The target was a globin from Endozoicomonas, possibly a single domain of it.

Target sequence: METEYTPIFNDSFQRCTGDPDFLDRFYRIFLSSSEEVKAKFSHTDMQLQKKIMLKSLAYMVHANINPASIHKTAINHDKHHLNIAPHFYELWLDSMIQAVEQTDPCFNEKVAQAWRETLQPGINHMIKQYHAS

Starting antibody Fv, numbered sequentially along each chain: VH: QVQLQESGPGLVKPSETLSLTCSISGVSISEFFWSWIRQSPGKGLEWIGYIHYKGFRYYNPSLKSRLTISVDTSKNQFSLKITSVTAADTAVYYCASLELDRLSYFRYWGQGTPVTVSS VL: EIVLTQSPATLSVSPGGRASLSCRASQSVDDDLSWYQQKPGQAPRLVIYGTSNRATDISPRFSGSRSGTDFNLTISRMQSGDFAVYFCQQGDDLPFTFGQGTKLEIK

Here is the predicted structure of the unmutated complex.
């Protein structure tokens, strides 16, 4: 099941990251999804944040297999550091799928599912660390 | 004592497929992302793409339509195929580890294998 | 894609001297710039990553620095093993790209 989604995700990921507006669309959607989200990014260099996001996606793919690859990020986001509560990851994922829909000319429900399946294990690790902190 | 070793034919005819394998020892293929990089007098060092052993991959857009990077977990190996080769694909080909702390640089390199595209 | 321009193309330095190699990025690469040493017939060898972090077993005579989009590799007290070609590489944006190299040769 997870193997079936990997090629679909890879092709969509490369199509999306090849579009220079992809991450602009993502952040526009994400920052408008909640005033709380907007407030957390109010002093953020958004050009830098877009570059960090590409690396974060690679880390989340790897966390599917090796949770240690994202564990430092999960600690940094827990209650004692950045305090990123679980509902932010739900908004983040929904905003990412919407950006993929606006960017990927091959978008369909299977593409949407491939993104969810690929990213959810890293998100689950982030949420698990938050609750344990 | 991580070691990487490229292998494959050193001579490939134009329009055929270049095919290389990187054998990894001293670490499991699951420990890093893995990359192909080539070097030629005309283009210098050129990054080809990377792969994770679960199949997540990213290809340099300049080569994407002709590339396949694959993993064989049971052999602790990953591979490169470039179809429809021309003289522009003549290079020394390296495999390398993409380090997890930043996903931005290559610590372990193979020795390199020269590939010539010629009739 | 991000272009890295290295200067000079060739730098001649006497043994015991000091070398400074430049790499300019066409846009911001944050601190995700690395340096590699390559001797004839060998693979590149990582020297510096993350602008200023020395790789394992690299002498403290090697140091890296940044000012904006300008990066430098400095080698003090040059030894015979330091004469090689040096490449910078950015890993901030895909596709990853390399500079064209600086040949560091004995004066």
């Amino acid at each position: 099941m997870e193997t079936e989604y990997t090629p679909i995700f890879n092709d969509s990921f490369q199509r999306c990251t090849g579009d220079p507006d992809f991450l602009d669309r993502f952040y526009r959607i994400f920052l408008s999804s909640s005033e709380e989200v907007k407030a957390k990014f109010s002093h953020t260099d958004m050009q830098l944040q877009k570059k960090i996001m590409l690396k974060s996606l690679a880390y989340m793919v790897h966390a599917n297999i090796n949770p240690a690859s994202i564990h430092k990020t999960a600690i940094n986001h827990d209650k004692h550091h950045l305090n990123i509560a679980p509902h932010f990851y739900e908004l983040w994922l929904d905003s990412m799928i919407q950006a993929v829909e606006q960017t990927d000319p091959c978008f369909n429900e299977k593409v949407a599912q491939a993104w969810r399946e690929t990213l959810q294990p890293g998100i689950n690790h982030m949420i698990k660390q938050y609750h344990a902190s | 004592q991580v070691q990487l070793q490229e292998s494959g034919p050193g001579l490939v005819k134009p329009s055929e497929t270049l095919s290389l394998t990187c054998s990894i020892s001293g670490v499991s293929i699951s420990e890093f992302f893995w990359s192909w990089i080539r070097q030629s007098p005309g283009k210098g060092l050129e990054w080809i793409g990377y792969i994770h052993y679960k199949g997540f991959r990213y290809y340099n857009p300049s080569l994407k339509s002709r590339l396949t990077i694959s993993v064989d977990t049971s052999k602790n190996q990953f591979s490169l195929k470039i179809t429809s080769v021309t003289a522009a694909d003549t290079a020394v080909y390296y495999c390398a580890s993409l380090e997890l702390d930043r996903l931005s640089y290559f610590r372990y390199w193979g020795q390199g294998t020269p590939v010539t595209v010629s009739s | 894609e991000i272009v890295l321009t290295q200067s000079p193309a060739t730098l001649s330095v006497s043994p015991g001297g000091r070398a400074s190699l430049s790499c300019r990025a066409s846009q911001s690469v944050d601190d995700d710039l690395s340096w590699y040493q390559q001797k004839p017939g060998q693979a590149p060898r990582l020297v510096i990553y993350g602008t200023s972090n020395r790789a394992t077993d690299i002498s403290p005579r090697f140091s890296g620095s940044r000012s904006g989009t300008d990066f430098n590799l400095t080698i003090s007290r040059m030894q015979s093993g330091d004469f090689a070609v040096y490449f910078c590489q950015q890993g901030d944006d895909l596709p990853f790209t390399f500079g064209q190299g600086t040949k560091l040769e004995i004066k």

All structures and mutational effects were inferred by computation, and none was measured.

The first variant, VH L100R + VL V29T, underperformed the starting design in silico. VH Leu100, in CDR-H3, had rested against target His62 and hydrogen-bonded through its backbone to target Tyr59, whereas VL Val29 only grazed target Lys51. The variant could not be placed reliably. A charged arginine may suit the His62 surface less well than leucine, although the mutations were not separated.

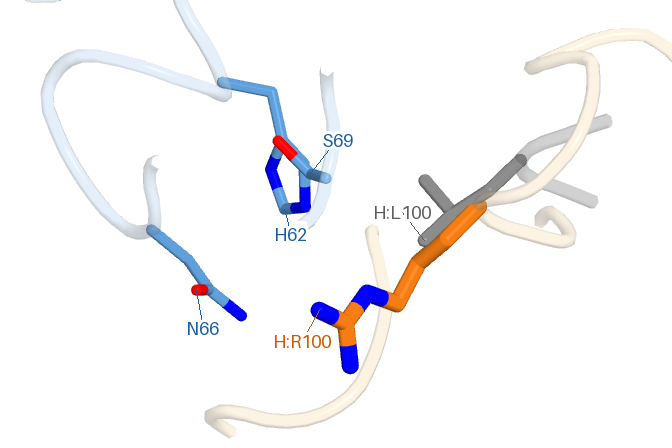
VH L100R near target His62, Asn66 and Ser69, with the old side chain in gray, the new in orange and target residues in blue. In every panel, a dashed line is a polar contact in that particular model; the description keeps to bonds found in a majority of the models.

With VH Y58L + R102K, computed binding went down. VH Tyr58 had lain against target Phe13 and Gln14, and the backbone of VH Arg102 had bonded to target Lys55. Both replacements preserved some of the original chemistry, but the resulting pose was too uncertain to explain the loss.

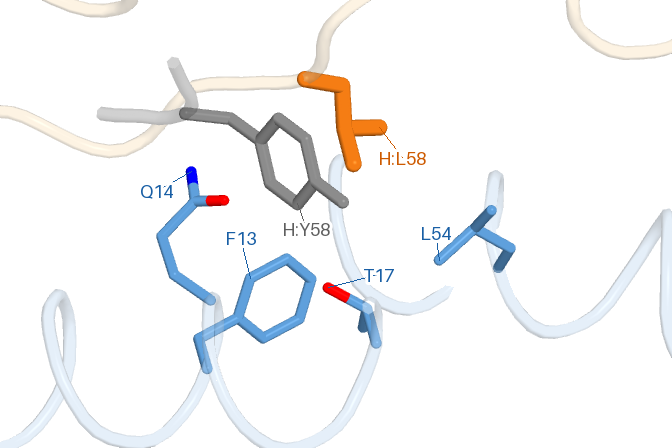
VH Y58L near target Phe13, Gln14, Thr17 and Leu54.

VH F56N + VL D30F was computed to be unfavorable and gave no dependable binding mode. VH Phe56, in CDR-H2, had filled a hydrophobic patch formed by target Phe9, Phe13, Ala58 and Val61, which a small, polar asparagine would probably cover poorly. VL Asp30 had made no consistent contact.

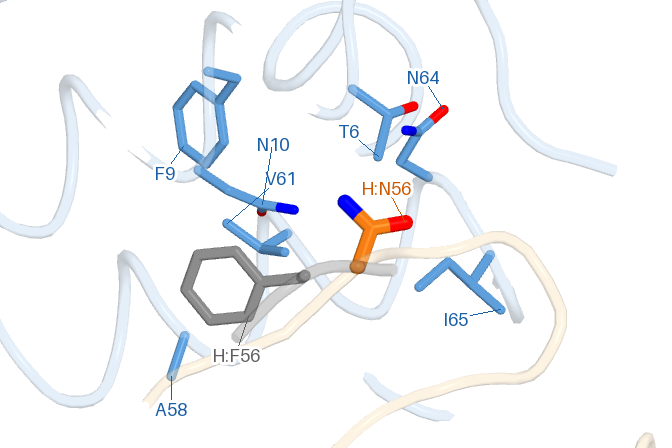
VH F56N near target Phe9, Ala58 and Val61.

Predicted affinity was lower for VH L103G + VL D92R, whose placement was uncertain. Glycine removed a side chain that had touched target Ala58 and Tyr59, while arginine reversed the charge of a salt bridge partner of target Lys51. Lost packing and charge repulsion were both plausible causes.

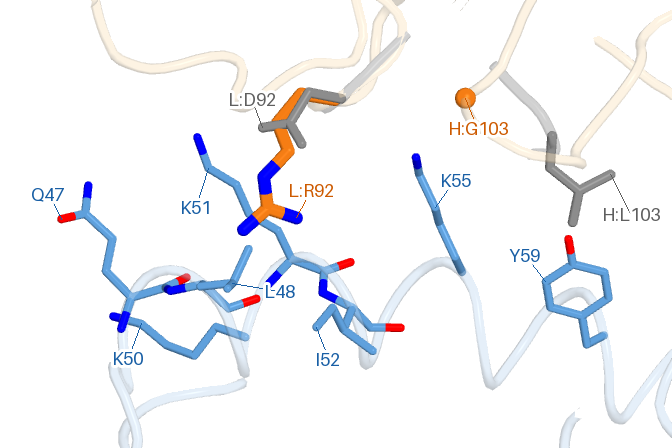
VL D92R and VH L103G, overlaid on the earlier pose, near target Lys51, Lys55 and Tyr59.

VH G55L + F56M underperformed in silico, with no well-defined pose. VH Gly55 had made a backbone hydrogen bond to target Asn10, and leucine may have crowded this part of the loop. Methionine kept position 56 hydrophobic but gave up the flat ring that had met target Phe9 and Phe13.

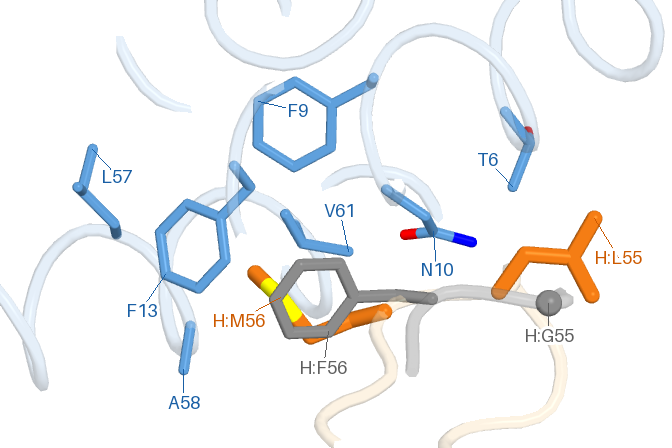
VH F56M and G55L, overlaid on the earlier pose, near target Phe9, Asn10 and Phe13.

For VH F33I + L100E, computed binding went down and the complex was not reliably modelled. Both original residues had contacted target His62, and VH Phe33 had also reached target Ala58. Removing a ring and adding a charge may have disrupted this shared nonpolar contact.

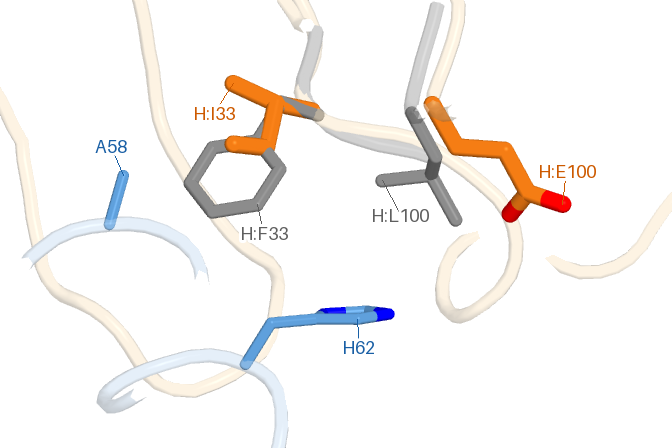
VH L100E and F33I, overlaid on the earlier pose, near target Ala58 and His62.

VH Y58I + R102S outperformed the starting design in silico and became the working design. VH Ile58 kept the contact with target Phe13 but not Gln14. VH Ser102 retained the backbone bond to target Lys55 and added one to target Tyr59. The VH Lys54 backbone also gained a bond to target Asn10, while VH Arg57 stopped resting against that residue. Since the earlier leucine and lysine pair had fared differently, isoleucine's branching or a small, uncharged residue near target Lys55 may have mattered.

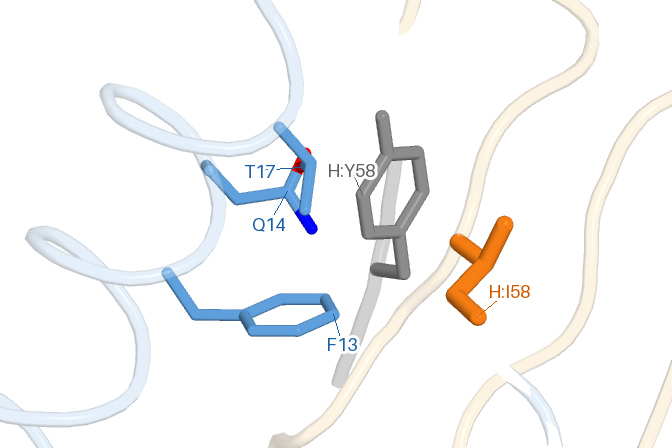
VH Y58I near target Phe13, Gln14 and Thr17.

Predicted affinity was lower with VH E31G + L100G than with the working design. VH position 31 made no persistent contact in either form. VH Gly100 lost leucine's contact with target His62 and merely brushed target Asn66. The pose shifted, with VH Tyr50 replacing VH His52 as the hydrogen-bond partner of target His62 and VH Phe33 leaving target Ala58. The leucine side chain may therefore have helped to seat the antibody.

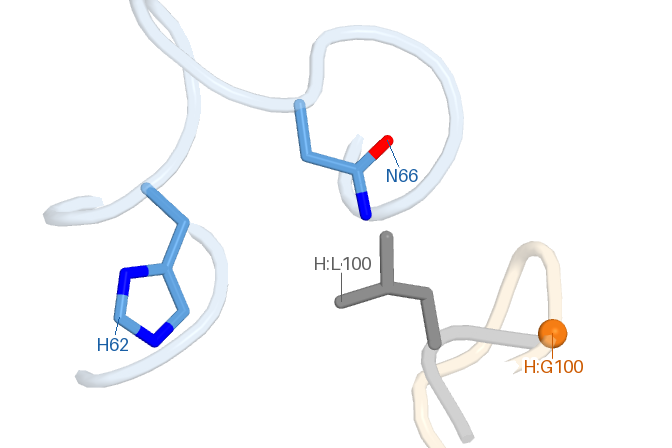
VH L100G near target His62 and Asn66.

VH Y50W + VL F96Y was computed to be favorable and was carried forward. VH Tyr50 had scarcely reached target Ala58, whereas the larger tryptophan sat against it, plausibly filling spare room. VL Tyr96 lightly touched target Lys55, where phenylalanine had made no stable contact. Elsewhere, VH Lys54, Phe56 and Ile58 gained contacts with target Glu2, Asn10 and Thr17, respectively, and VH His52 lost one with target Val61.

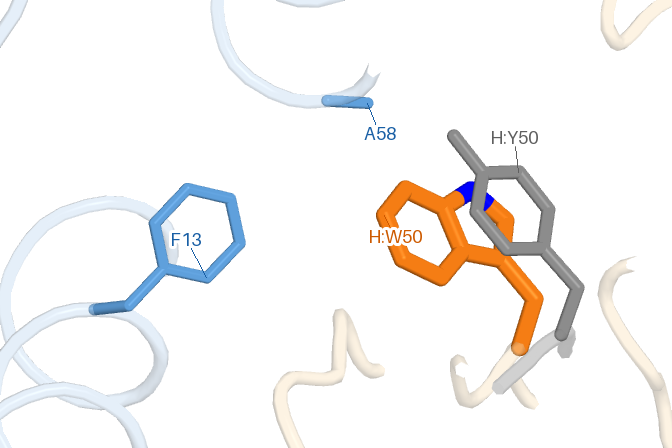
VH Y50W near target Phe13 and Ala58.

Computed binding went up with VH K54Q + L100M, which joined the working design. VH Gln54 gave up lysine's salt bridge to target Glu2 but kept the backbone bond to target Asn10 and the contact with target Ile65. VH Met100 reproduced leucine's interactions with target Tyr59 and His62, and VH Trp50 now reached target Phe13. The salt bridge thus appeared dispensable, and closer hydrophobic packing may have accounted for the gain.

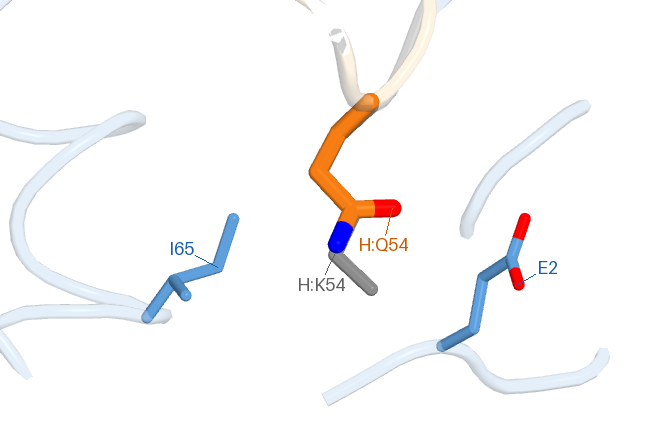
VH K54Q near target Glu2 and Ile65.

VH S102G + VL S28W underperformed the working design by a wide margin in silico and yielded no trustworthy pose. Both serines had bonded through their backbones, VH Ser102 to target Lys55 and Tyr59, and VL Ser28 to target Lys51. Glycine may have loosened CDR-H3, or tryptophan may have been too bulky for CDR-L1.

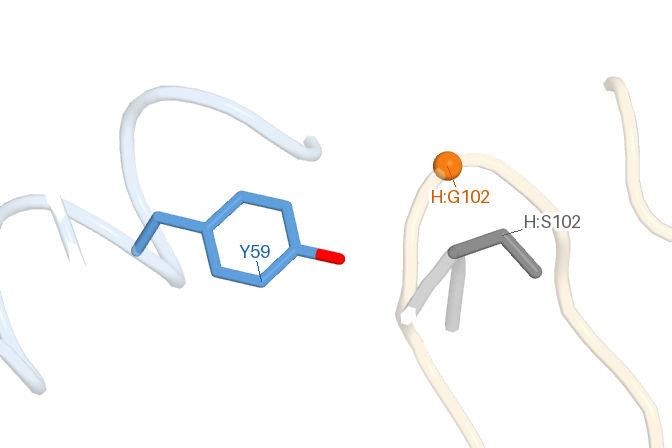
VH S102G, overlaid on the earlier pose, near target Tyr59.

VH H52L + VL L94V was computed to be unfavorable. VH Leu52 touched target Val61 and His62 but could not make histidine's hydrogen bond to the latter, a possible reason for the decline. VL Val94 preserved the contact with target Leu54. VH Gln54 moved from target Ile65 toward Thr6 and Asn10, and VH Trp50 lost target Phe13.

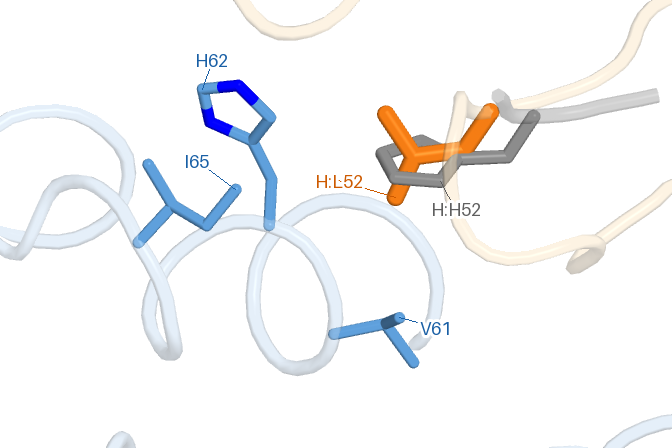
VH H52L near target Val61, His62 and Ile65.

Predicted affinity was much lower for VL D93L + L94Y. In CDR-L3, VL Leu93 still contacted target Lys51, and VL Tyr94 extended from target Leu54 to Lys55. However, VH Trp50, Phe56 and Ile58 lost their contacts with target Phe13, Asn10 and Thr17, respectively. The added bulk may have displaced CDR-H2, and removing a negative charge beside target Lys51 may also have been costly.

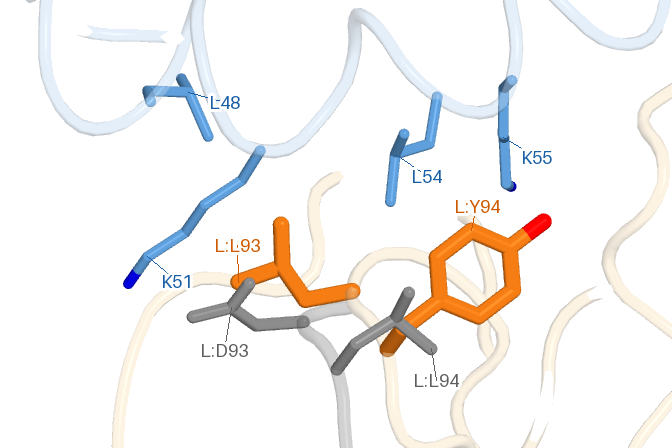
VL L94Y and D93L near target Lys51, Leu54 and Lys55.

With VH Q54L + M100G, computed binding went down sharply. VH Leu54 kept glutamine's contacts and added target Glu2 and Thr6. VH Gly100 kept the backbone bond to target Tyr59 but no longer touched target His62, echoing the earlier glycine variant at this position. VH Trp50 and Ile58 lost target Phe13 and Thr17, respectively, and VH Phe56 lost its backbone bond to target Asn10.

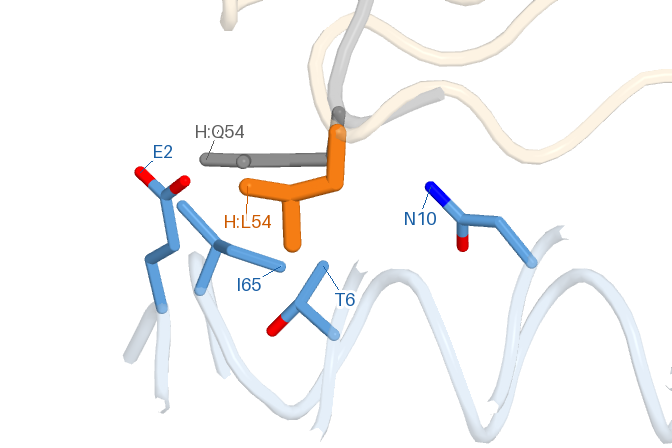
VH Q54L near target Glu2, Thr6, Asn10 and Ile65.

The best design overall carried VH Y50W + K54Q + Y58I + L100M + R102S and VL F96Y. It far outperformed the starting design in silico, and its interface was modelled with confidence.

Final sequence: VH: QVQLQESGPGLVKPSETLSLTCSISGVSISEFFWSWIRQSPGKGLEWIGWIHYQGFRIYNPSLKSRLTISVDTSKNQFSLKITSVTAADTAVYYCASLEMDSLSYFRYWGQGTPVTVSS VL: EIVLTQSPATLSVSPGGRASLSCRASQSVDDDLSWYQQKPGQAPRLVIYGTSNRATDISPRFSGSRSGTDFNLTISRMQSGDFAVYFCQQGDDLPYTFGQGTKLEIK

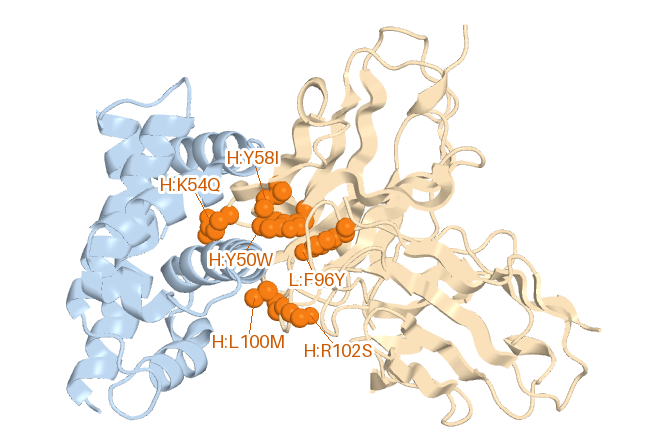
The final complex, with the target in pale blue, the binder in pale orange and mutated side chains as orange spheres.

Because mutations were made in pairs, preferences at single positions remained inferences. The predictions favored covering the target's helical patch around Phe9, Phe13, Ala58 and Val61 with aromatic VH Phe33, Trp50 and Phe56, flanked by aliphatic VH Ile58. At target His62, they favored a hydrogen-bonding VH His52 and a nonpolar side chain such as methionine at VH 100. Target Lys55 and Tyr59 were best met by the CDR-H3 backbone, with serine at VH 102 and leucine at VH 103, and target Lys51 and Lys55 by acidic VL Asp92 and Asp32. Changes to avoid, on these predictions, included glycine or charge at VH 100, loss of the ring at VH 56, and replacing CDR-L3 aspartates or adding bulk beside the target's lysines.